# Substitutions in a minibinder against a ChrB C-terminal domain-containing protein

Target, a ChrB C-terminal domain-containing protein: MKWVTRLYVHVDRTACPWLIKRFVDPKAEFLFVLVEKIEETVKKEKAIPYDAPGVELGHHGGKCSFDAIVEKYKIKDTAVLELAKIVRAADTDTMEAAPEAAGLEAIMTGLGIVSKDDYETIAKASLVYDAFYTNCKLRLIREKYKAEIEKLDRKEQREFLRKKLME

Starting binder: SEKEALRRRIRRLIRKAKELFEELIEMAKAAGDEEMMKKARRTYRKTIRKVYRMLRKNPSVKELLDIINMLQYLIHWFKDQQMYLMRQ

Predicted structure:
């Protein structure tokens, strides 16, 4: 399926391609156009718009487009839900809501500058979101298995955590 | 209150939009991009005037959230234009 958003991707528009490709549409094809070309591109390419004014998969109720995609496609992955908090904080300028938010914003600014186009930006950003997703999983695993982990030495804890992450 | 928190956030977003607008104008001037300066001024004025009109009408929580969305898209639009200029 084709997906379309605004040129010069940043934060939400780098996170949504990662989410779509991994959890919604593995065959996703991404298009980047000026905001005034969104409606035309939706018609011509039969593309799904996201993170643009007035679209279903845009900002609603103080939430970002990442949130809208999670809700529409009923994504239940708890690590995705944790990642959504980080993306929302960075994208909606509520940096105090997540300690990672300012770092994410800074990283995406840097990637935007060093990349030749938005395709390169989202390709490089995918590593960043994979890493954040893994860290969200780790945090949840530590919470879920706290009692078991407390019984292990440092070496055993690392081994246990790596095994749980690979599941 | 919920409305009071949202109004504080709107004031913060208005300040950020102004800062990014002024930065974009400086960048466009340095690049000699007169069309960018004209477009940025039109976009800023149109959105900010609409925001203040809505604020004067004693907006509901839903309407305050709509104002926040408008300001967020304005802020993102300014960042998009700054990125365009940096890539030239």
């Amino acid at each position: 399926m084709k997906w379309v958003t605004r040129l010069y991707v940043h934060v939400d528009r780098t996170a949504c391609p990662w989410l779509i490709k991994r959890f919604v549409d593995p065959k996703a094809e991404f298009l980047f156009v000026l905001v005034e070309k969104i409606e035309e591109t939706v018609k011509k390419e039969k593309a799904i718009p996201y993170d643009a004014p007035g679209v279903e998969l845009g900002h609603h109720g103080g939430k970002c487009s990442f949130d809208a995609i999670v809700e529409k496609y009923k994504i239940k992955d708890t690590a995705v839900l944790e990642l959504a908090k980080i993306v929302r904080a960075a994208d909606t300028d509520t940096m105090e809501a997540a300690p990672e938010a300012a770092g994410l914003e800074a990283i995406m600014t840097g990637l935007g500058i060093v990349s030749k186009d938005d395709y390169e930006t989202i390709a490089k950003a995918s590593l960043v979101y994979d890493a954040f997703y893994t860290n969200c999983k780790l945090r949840l695993i530590r919470e879920k298995y706290k009692a078991e982990i407390e019984k292990l030495d440092r070496k055993e804890q690392r081994e246990f955590l790596r095994k749980k992450l690979m599941e | 209150s919920e409305k009071e928190a949202l109004r504080r956030r709107i004031r913060r977003l208005i300040r950020k939009a102004k800062e990014l607008f002024e930065e974009l104008i400086e960048m466009a001037k340095a690049a000699g991009d007169e069309e960018m300066m004209k477009k940025a001024r039109r976009t800023y004025r149109k959105t900010i005037r609409k925001v203040y009109r809505m604020l004067r009408k004693n907006p509901s929580v839903k309407e305050l959230l709509d104002i926040i969305n408008m300001l967020q898209y304005l802020i993102h639009w300014f960042k998009d234009q700054q990125m365009y200029l940096m890539r030239q």

All structures and effects on binding described here are computed predictions, not laboratory measurements.

## Design 1: D80E/M83Y/R87E

How does D80E/M83Y/R87E compare with the starting binder?

Prediction: It probably underperforms by a wide margin. In the binder's third helix, D80 originally forms salt bridges with target R6 and R13, and M83 rests against target Y8, G112 and I113. Binder R87 pairs with target D118 and hydrogen-bonds to target T121 and the backbone of G112 and S115.

The variant cannot be placed reliably on the target. Reversing the charge at 87 beside target D117 and D118 may cause repulsion, although the other substitutions could contribute. The starting binder remains the parent sequence, the best design so far.

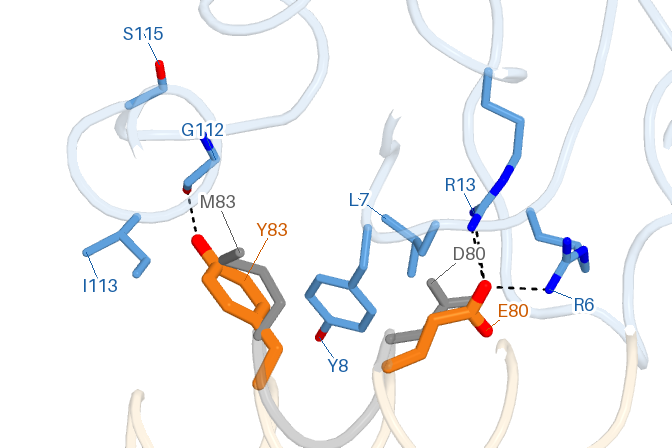
D80E and M83Y near target R6, Y8, R13 and I113, with old side chains gray, new ones orange and target residues blue. In every panel, a dashed line is a polar contact in that particular model; the discussion ignores those that don't recur across predictions.

## Design 2: M86V/R87E

What would you expect from applying M86V/R87E to the parent sequence?

Prediction: Expect much weaker binding. Again no convincing complex emerges. Valine shortens a helix 3 side chain that lies against target I113, while glutamate cannot replace arginine's salt bridge or donate its hydrogen bonds. R87E, shared with design 1, is the likelier cause, but is not tested alone. Neither substitution is kept.

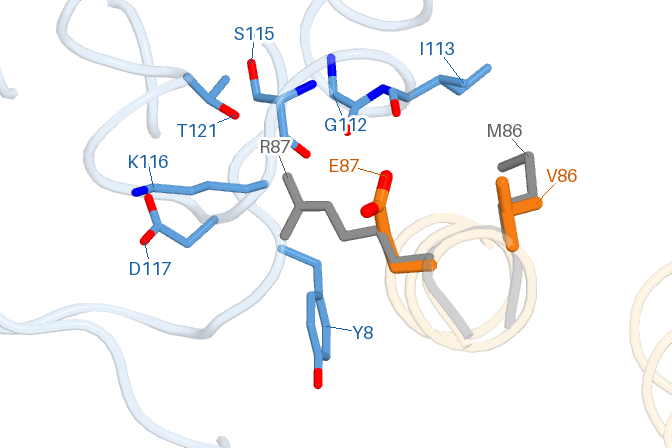
M86V and R87E, overlaid on the parent's pose, near target I113, S115, D117 and T121.

## Design 3: L13F/N69L/Y84M

Is L13F/N69L/Y84M predicted to gain affinity?

Prediction: No, modelled affinity falls, and the parent sequence stays. In helix 3, L69 still touches target H59 but cannot make asparagine's hydrogen bond to its backbone. Binder Y73 also loses its bond to that backbone and its contact with target R6, and binder L65 leaves target G61.

This looser hold may outweigh the closer contact of F13, in helix 1, with target D93. Binder M84 meets target Y8 as the tyrosine does.

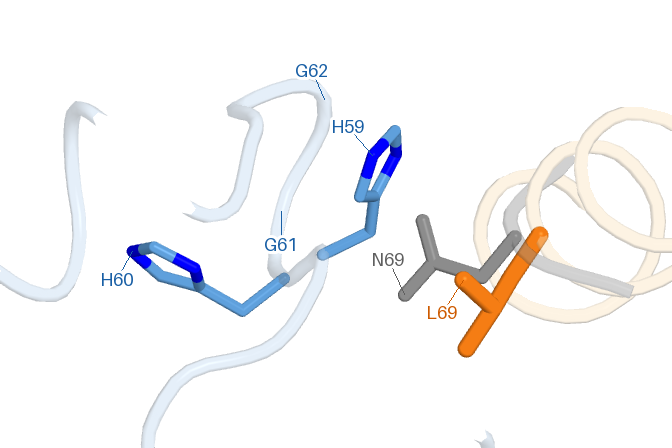
N69L beside target H59, H60, G61 and G62.

## Design 4: H76Y/R87M

True or false: H76Y/R87M strengthens predicted binding.

Prediction: False; computed binding is far weaker, and the pair is dropped. In the parent's helix 3, H76 hydrogen-bonds to the backbone of target D91. The variant has no dependable placement, so the reasons are inferred: tyrosine may be too large there, and methionine lacks the charge and hydrogen-bond donors of R87.

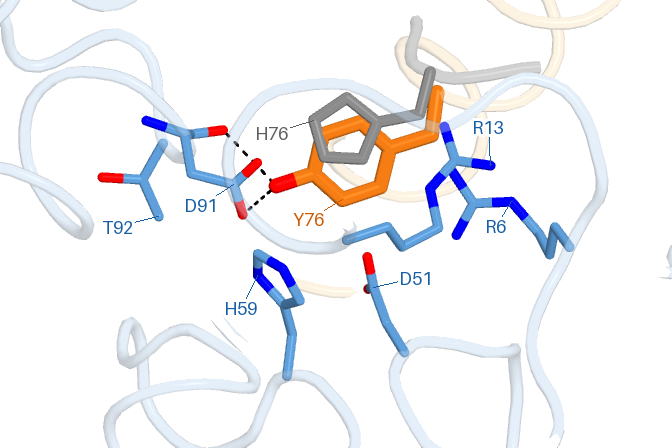
H76Y among target R6, R13, H59, D91 and T92.

## Design 5: L13F/Y73F

Does L13F/Y73F leave predicted binding better or worse than the parent's?

Prediction: Worse, so the parent sequence stands. In helix 3, F73 keeps contact with target R6 and P53 but, lacking a hydroxyl, loses the hydrogen bonds to the backbone of target A52 and H59. Binder F13 again settles against target D93, while binder R12 gains contacts in that region and R9 and K16 lose some. Either substitution could be responsible.

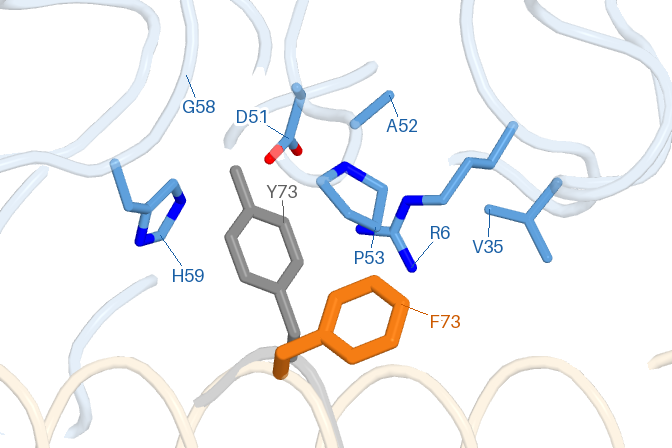
Y73F beside target R6, A52, P53 and H59.

## Design 6: K39H/M86F

Would you classify K39H/M86F as enhancing, reducing or neutral for predicted affinity?

Prediction: About neutral, and it is not adopted. H39 in helix 2 gives up the salt bridge to target E36, while binder F86 takes over methionine's contact with target I113. The salt bridge seems dispensable, unless the phenylalanine offsets its loss.

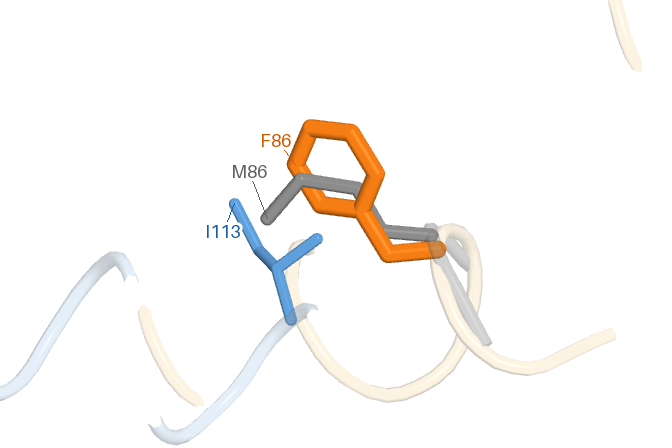
M86F beside target I113.

## Design 7: N69H/Y73V/K79A

How does N69H/Y73V/K79A fare against the parent sequence?

Prediction: It probably falls far short, and is discarded. In the parent's helix 3, N69 and Y73 hold target H59, and K79 forms a salt bridge with target E105. The new contacts are too uncertain to read. Plausibly, losing both an aromatic ring and a charge pair removes too much support.

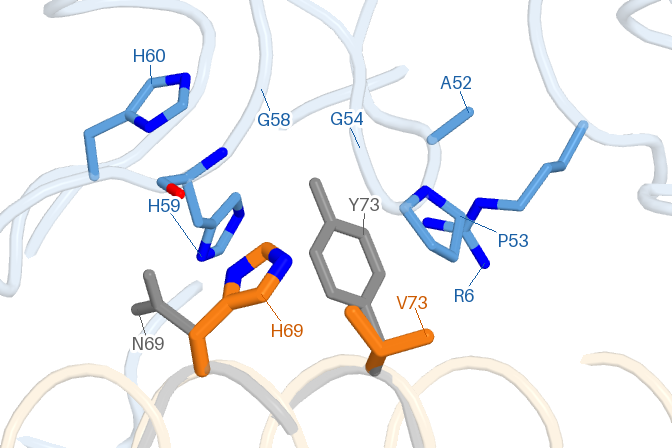
N69H and Y73V, overlaid on the parent's pose, near target R6, P53, H59 and H60.

## Design 8: Q72E/D80H/R87Y

What would you expect if the binder carried Q72E/D80H/R87Y?

Prediction: Expect far weaker binding, leaving the parent sequence in place. No trustworthy bound arrangement is found. Along helix 3, D80H removes the negative charge facing target R6 and R13, and R87Y removes the positive charge facing target D118. Q72E alters a hydrogen-bond partner of target H59. Lost charge complementarity is a reasonable explanation.

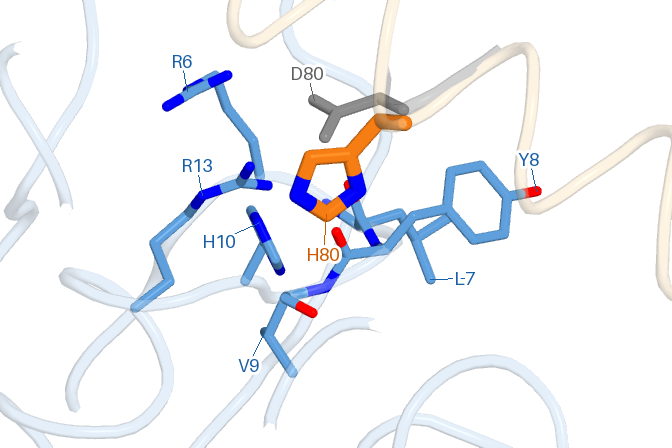
D80H, overlaid on the parent's pose, near target R6, Y8 and R13.

## Design 9: R9W/N69D

Does R9W/N69D bring a gain in modelled affinity?

Prediction: Yes, modelled affinity improves, and this becomes the parent sequence. Where N69 bonds to the backbone of target H59, D69 bonds to that of G61 and G62 and lies against H59 and H60. A carboxylate is well suited to accepting hydrogen bonds from a loop's backbone amides.

In helix 1, W9 keeps arginine's contact with target T94 and also reaches target G62. Both substitutions engage the same loop, so either or both may supply the gain.

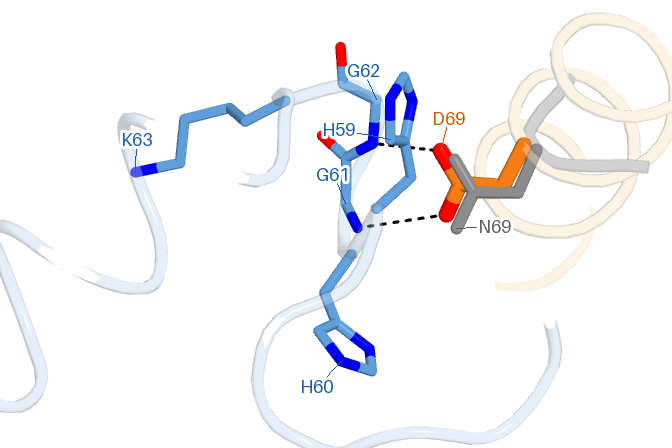
N69D beside target H59, H60, G61, G62 and K63.

## Design 10: M83F/Y84I

True or false: M83F/Y84I tightens predicted binding.

Prediction: False; expected binding weakens greatly, and neither is retained. Near the end of helix 3, M83 spans target Y8, G112 and I113, whereas F83 reaches only I113. A rigid ring may fit this space less well than a flexible chain. Binder I84 still meets target Y8, though losing the aromatic ring at 84 could also matter.

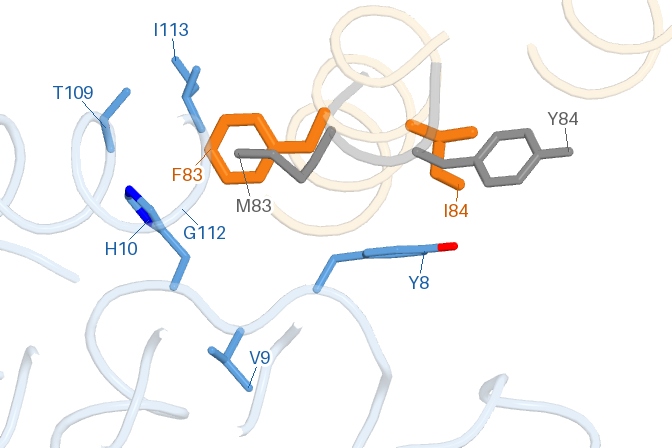
M83F and Y84I near target Y8, G112 and I113.

## Design 11: D69Y/Y73N

Is binding expected to be better or worse with D69Y/Y73N?

Prediction: Worse, so the parent sequence is unchanged. Binder Y69 trades aspartate's bonds to target G61 and G62 for one to the backbone of target G54. Binder N73 only grazes target P53, where tyrosine covers R6, D51, A52, P53 and H59. Polar contacts gained elsewhere apparently fail to compensate.

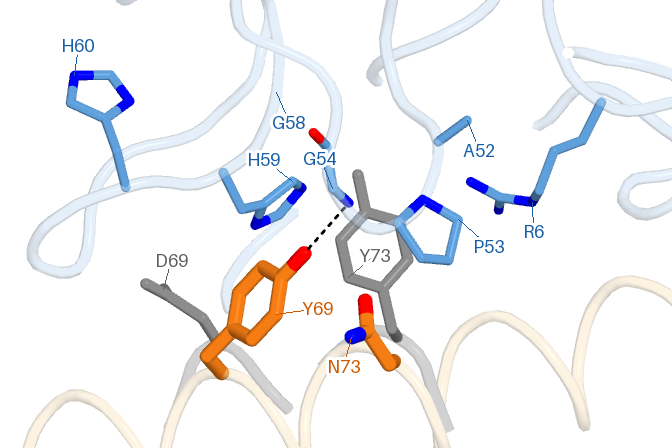
D69Y and Y73N near target R6, P53, G54 and H59.

## Design 12: R12K/Q72H

Is R12K/Q72H predicted to be affinity-enhancing, affinity-reducing or neutral?

Prediction: Roughly neutral, and the parent sequence stays. K12 in helix 1 loses arginine's hydrogen bond to the backbone of target D93. H72 in helix 3 preserves glutamine's backbone bond and contact with target T92, and adds contact with target H59. The effects may be small or may cancel.

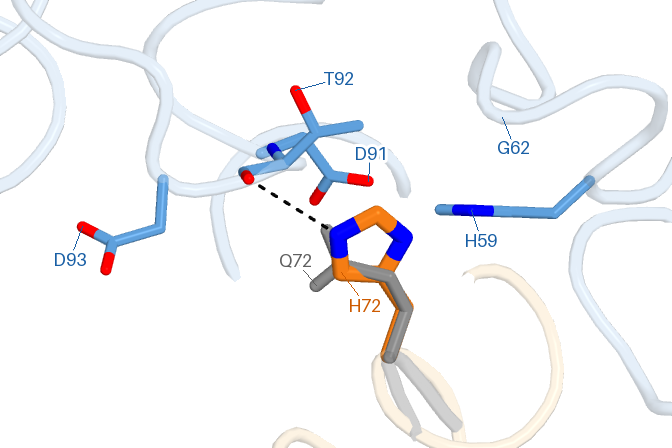
Q72H near target H59, T92 and D93.

## Design 13: Q72V/M83L

How does Q72V/M83L measure up to the parent sequence?

Prediction: It probably outperforms the parent, and replaces it. Binder V72 stays against target T92 without glutamine's hydrogen bond. Binder L83 retains all of methionine's partners, target Y8, G112 and I113, and binder R87 regains its bond to target T121.

These contacts do not clearly explain the gain. Leucine may fill the same space with less flexibility to lose, but its effect cannot be separated from valine's.

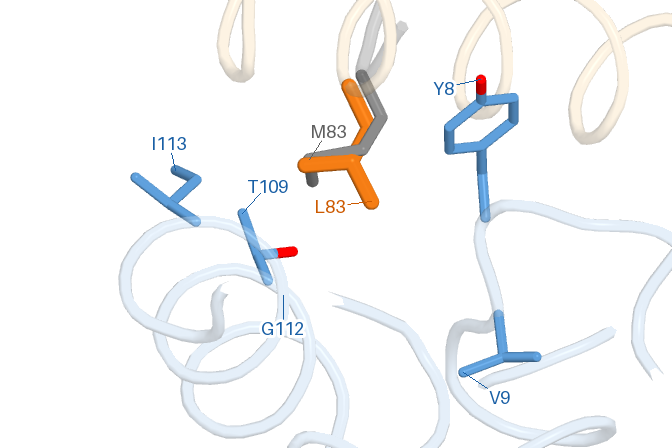
M83L among target Y8, G112 and I113.

## Design 14: K18R/N58G

What would you expect K18R/N58G to do?

Prediction: Expect roughly unchanged binding. Binder position 18 lies in helix 1 and position 58 in a loop. Neither has a lasting contact with the target before or after, which probably explains the result. They are not carried forward.

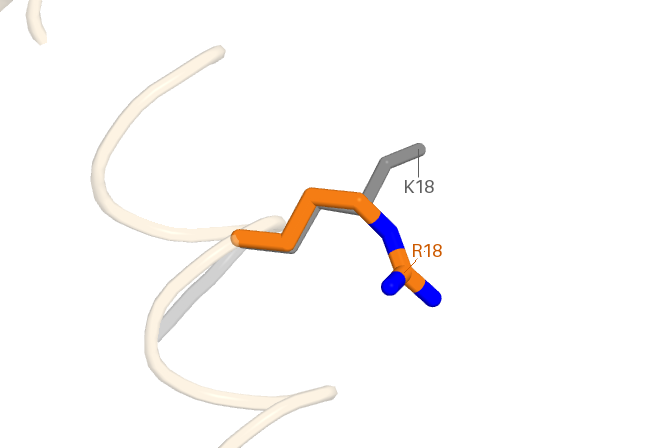
K18R, with no target residue near enough to be drawn.

## Design 15: W9L/M86V

Does W9L/M86V raise computed affinity?

Prediction: No, computed affinity is about the same, and the parent sequence is kept. Binder L9 still touches target T94 but loses tryptophan's contact with target G62 and its backbone bond to target T92. Binder V86 only brushes target I113. This tolerance suggests, without proof, that N69D matters more in design 9 and R87E in design 2.

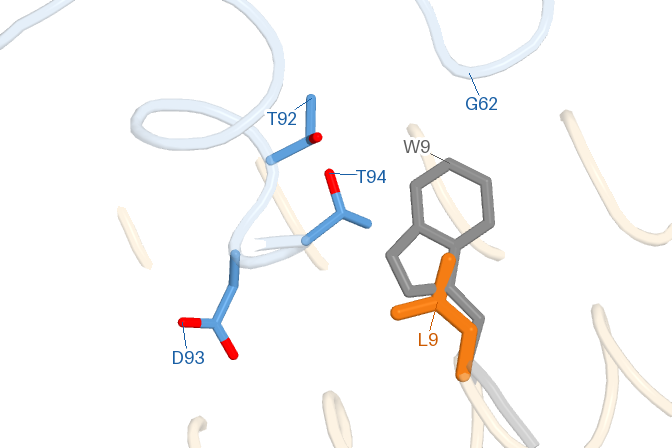
W9L near target G62, T92, D93 and T94.

## Design 16: I75V/H76N/Q81M

True or false: I75V/H76N/Q81M strengthens modelled binding.

Prediction: True, modelled binding improves, and all three helix 3 substitutions are kept. M81 reaches target Y8, where glutamine has no stable contact. The smaller N76 preserves histidine's hydrogen bond to the backbone of target D91, and position 75 stays off the interface. Added nonpolar contact with the tyrosine ring is a plausible cause, though no design isolates it.

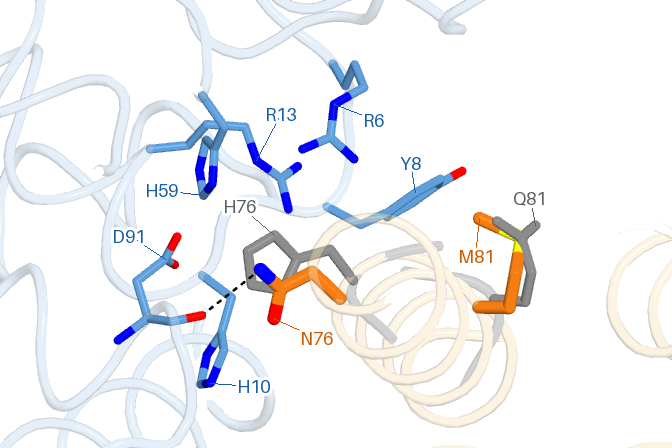
H76N and Q81M near target R6, Y8, R13 and D91.

## The resulting binder

Design 16 is the best overall and is predicted to bind far better than the start. It carries R9W/N69D/Q72V/I75V/H76N/Q81M/M83L.

Final sequence: SEKEALRRWIRRLIRKAKELFEELIEMAKAAGDEEMMKKARRTYRKTIRKVYRMLRKNPSVKELLDIIDMLVYLVNWFKDMQLYLMRQ

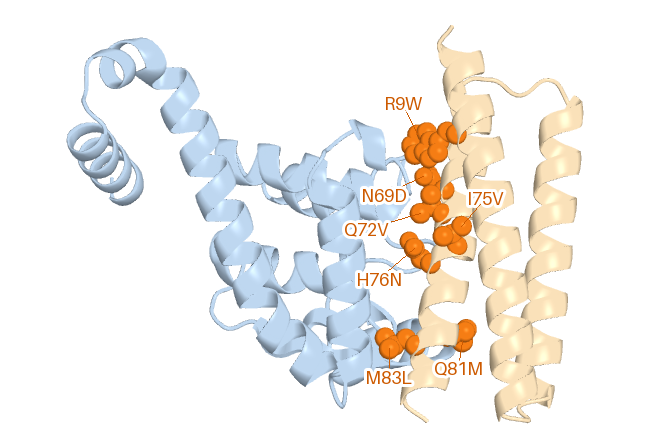
The whole final complex, with the target pale blue, the binder pale orange and side chains that differ from the start as orange spheres.

## What this target wants from a binder

The predictions favor an interface carried by helix 3, although grouped substitutions make each position's role an inference. They favor aspartate at 69 for the backbone of target G61 and G62, tyrosine at 73 against target R6 and P53, and a compact hydrogen-bond donor at 76 for target D91. Binder D80 complements target R6 and R13, while binder R87 complements target D118 and the nearby backbone.

Around target Y8, the preferred set is M81, an aliphatic L83 and Y84. Valine serves at 72, and binder positions 9, 12, 39 and 86 tolerate the replacements tried.

The predictions argue against replacing D80, R87 or Y73, or putting an aromatic ring at 83, since every design that does so ranks lower. Designs with phenylalanine at 13, tyrosine at 76, or leucine, histidine or tyrosine at 69 also fare worse, though accompanying substitutions may be responsible.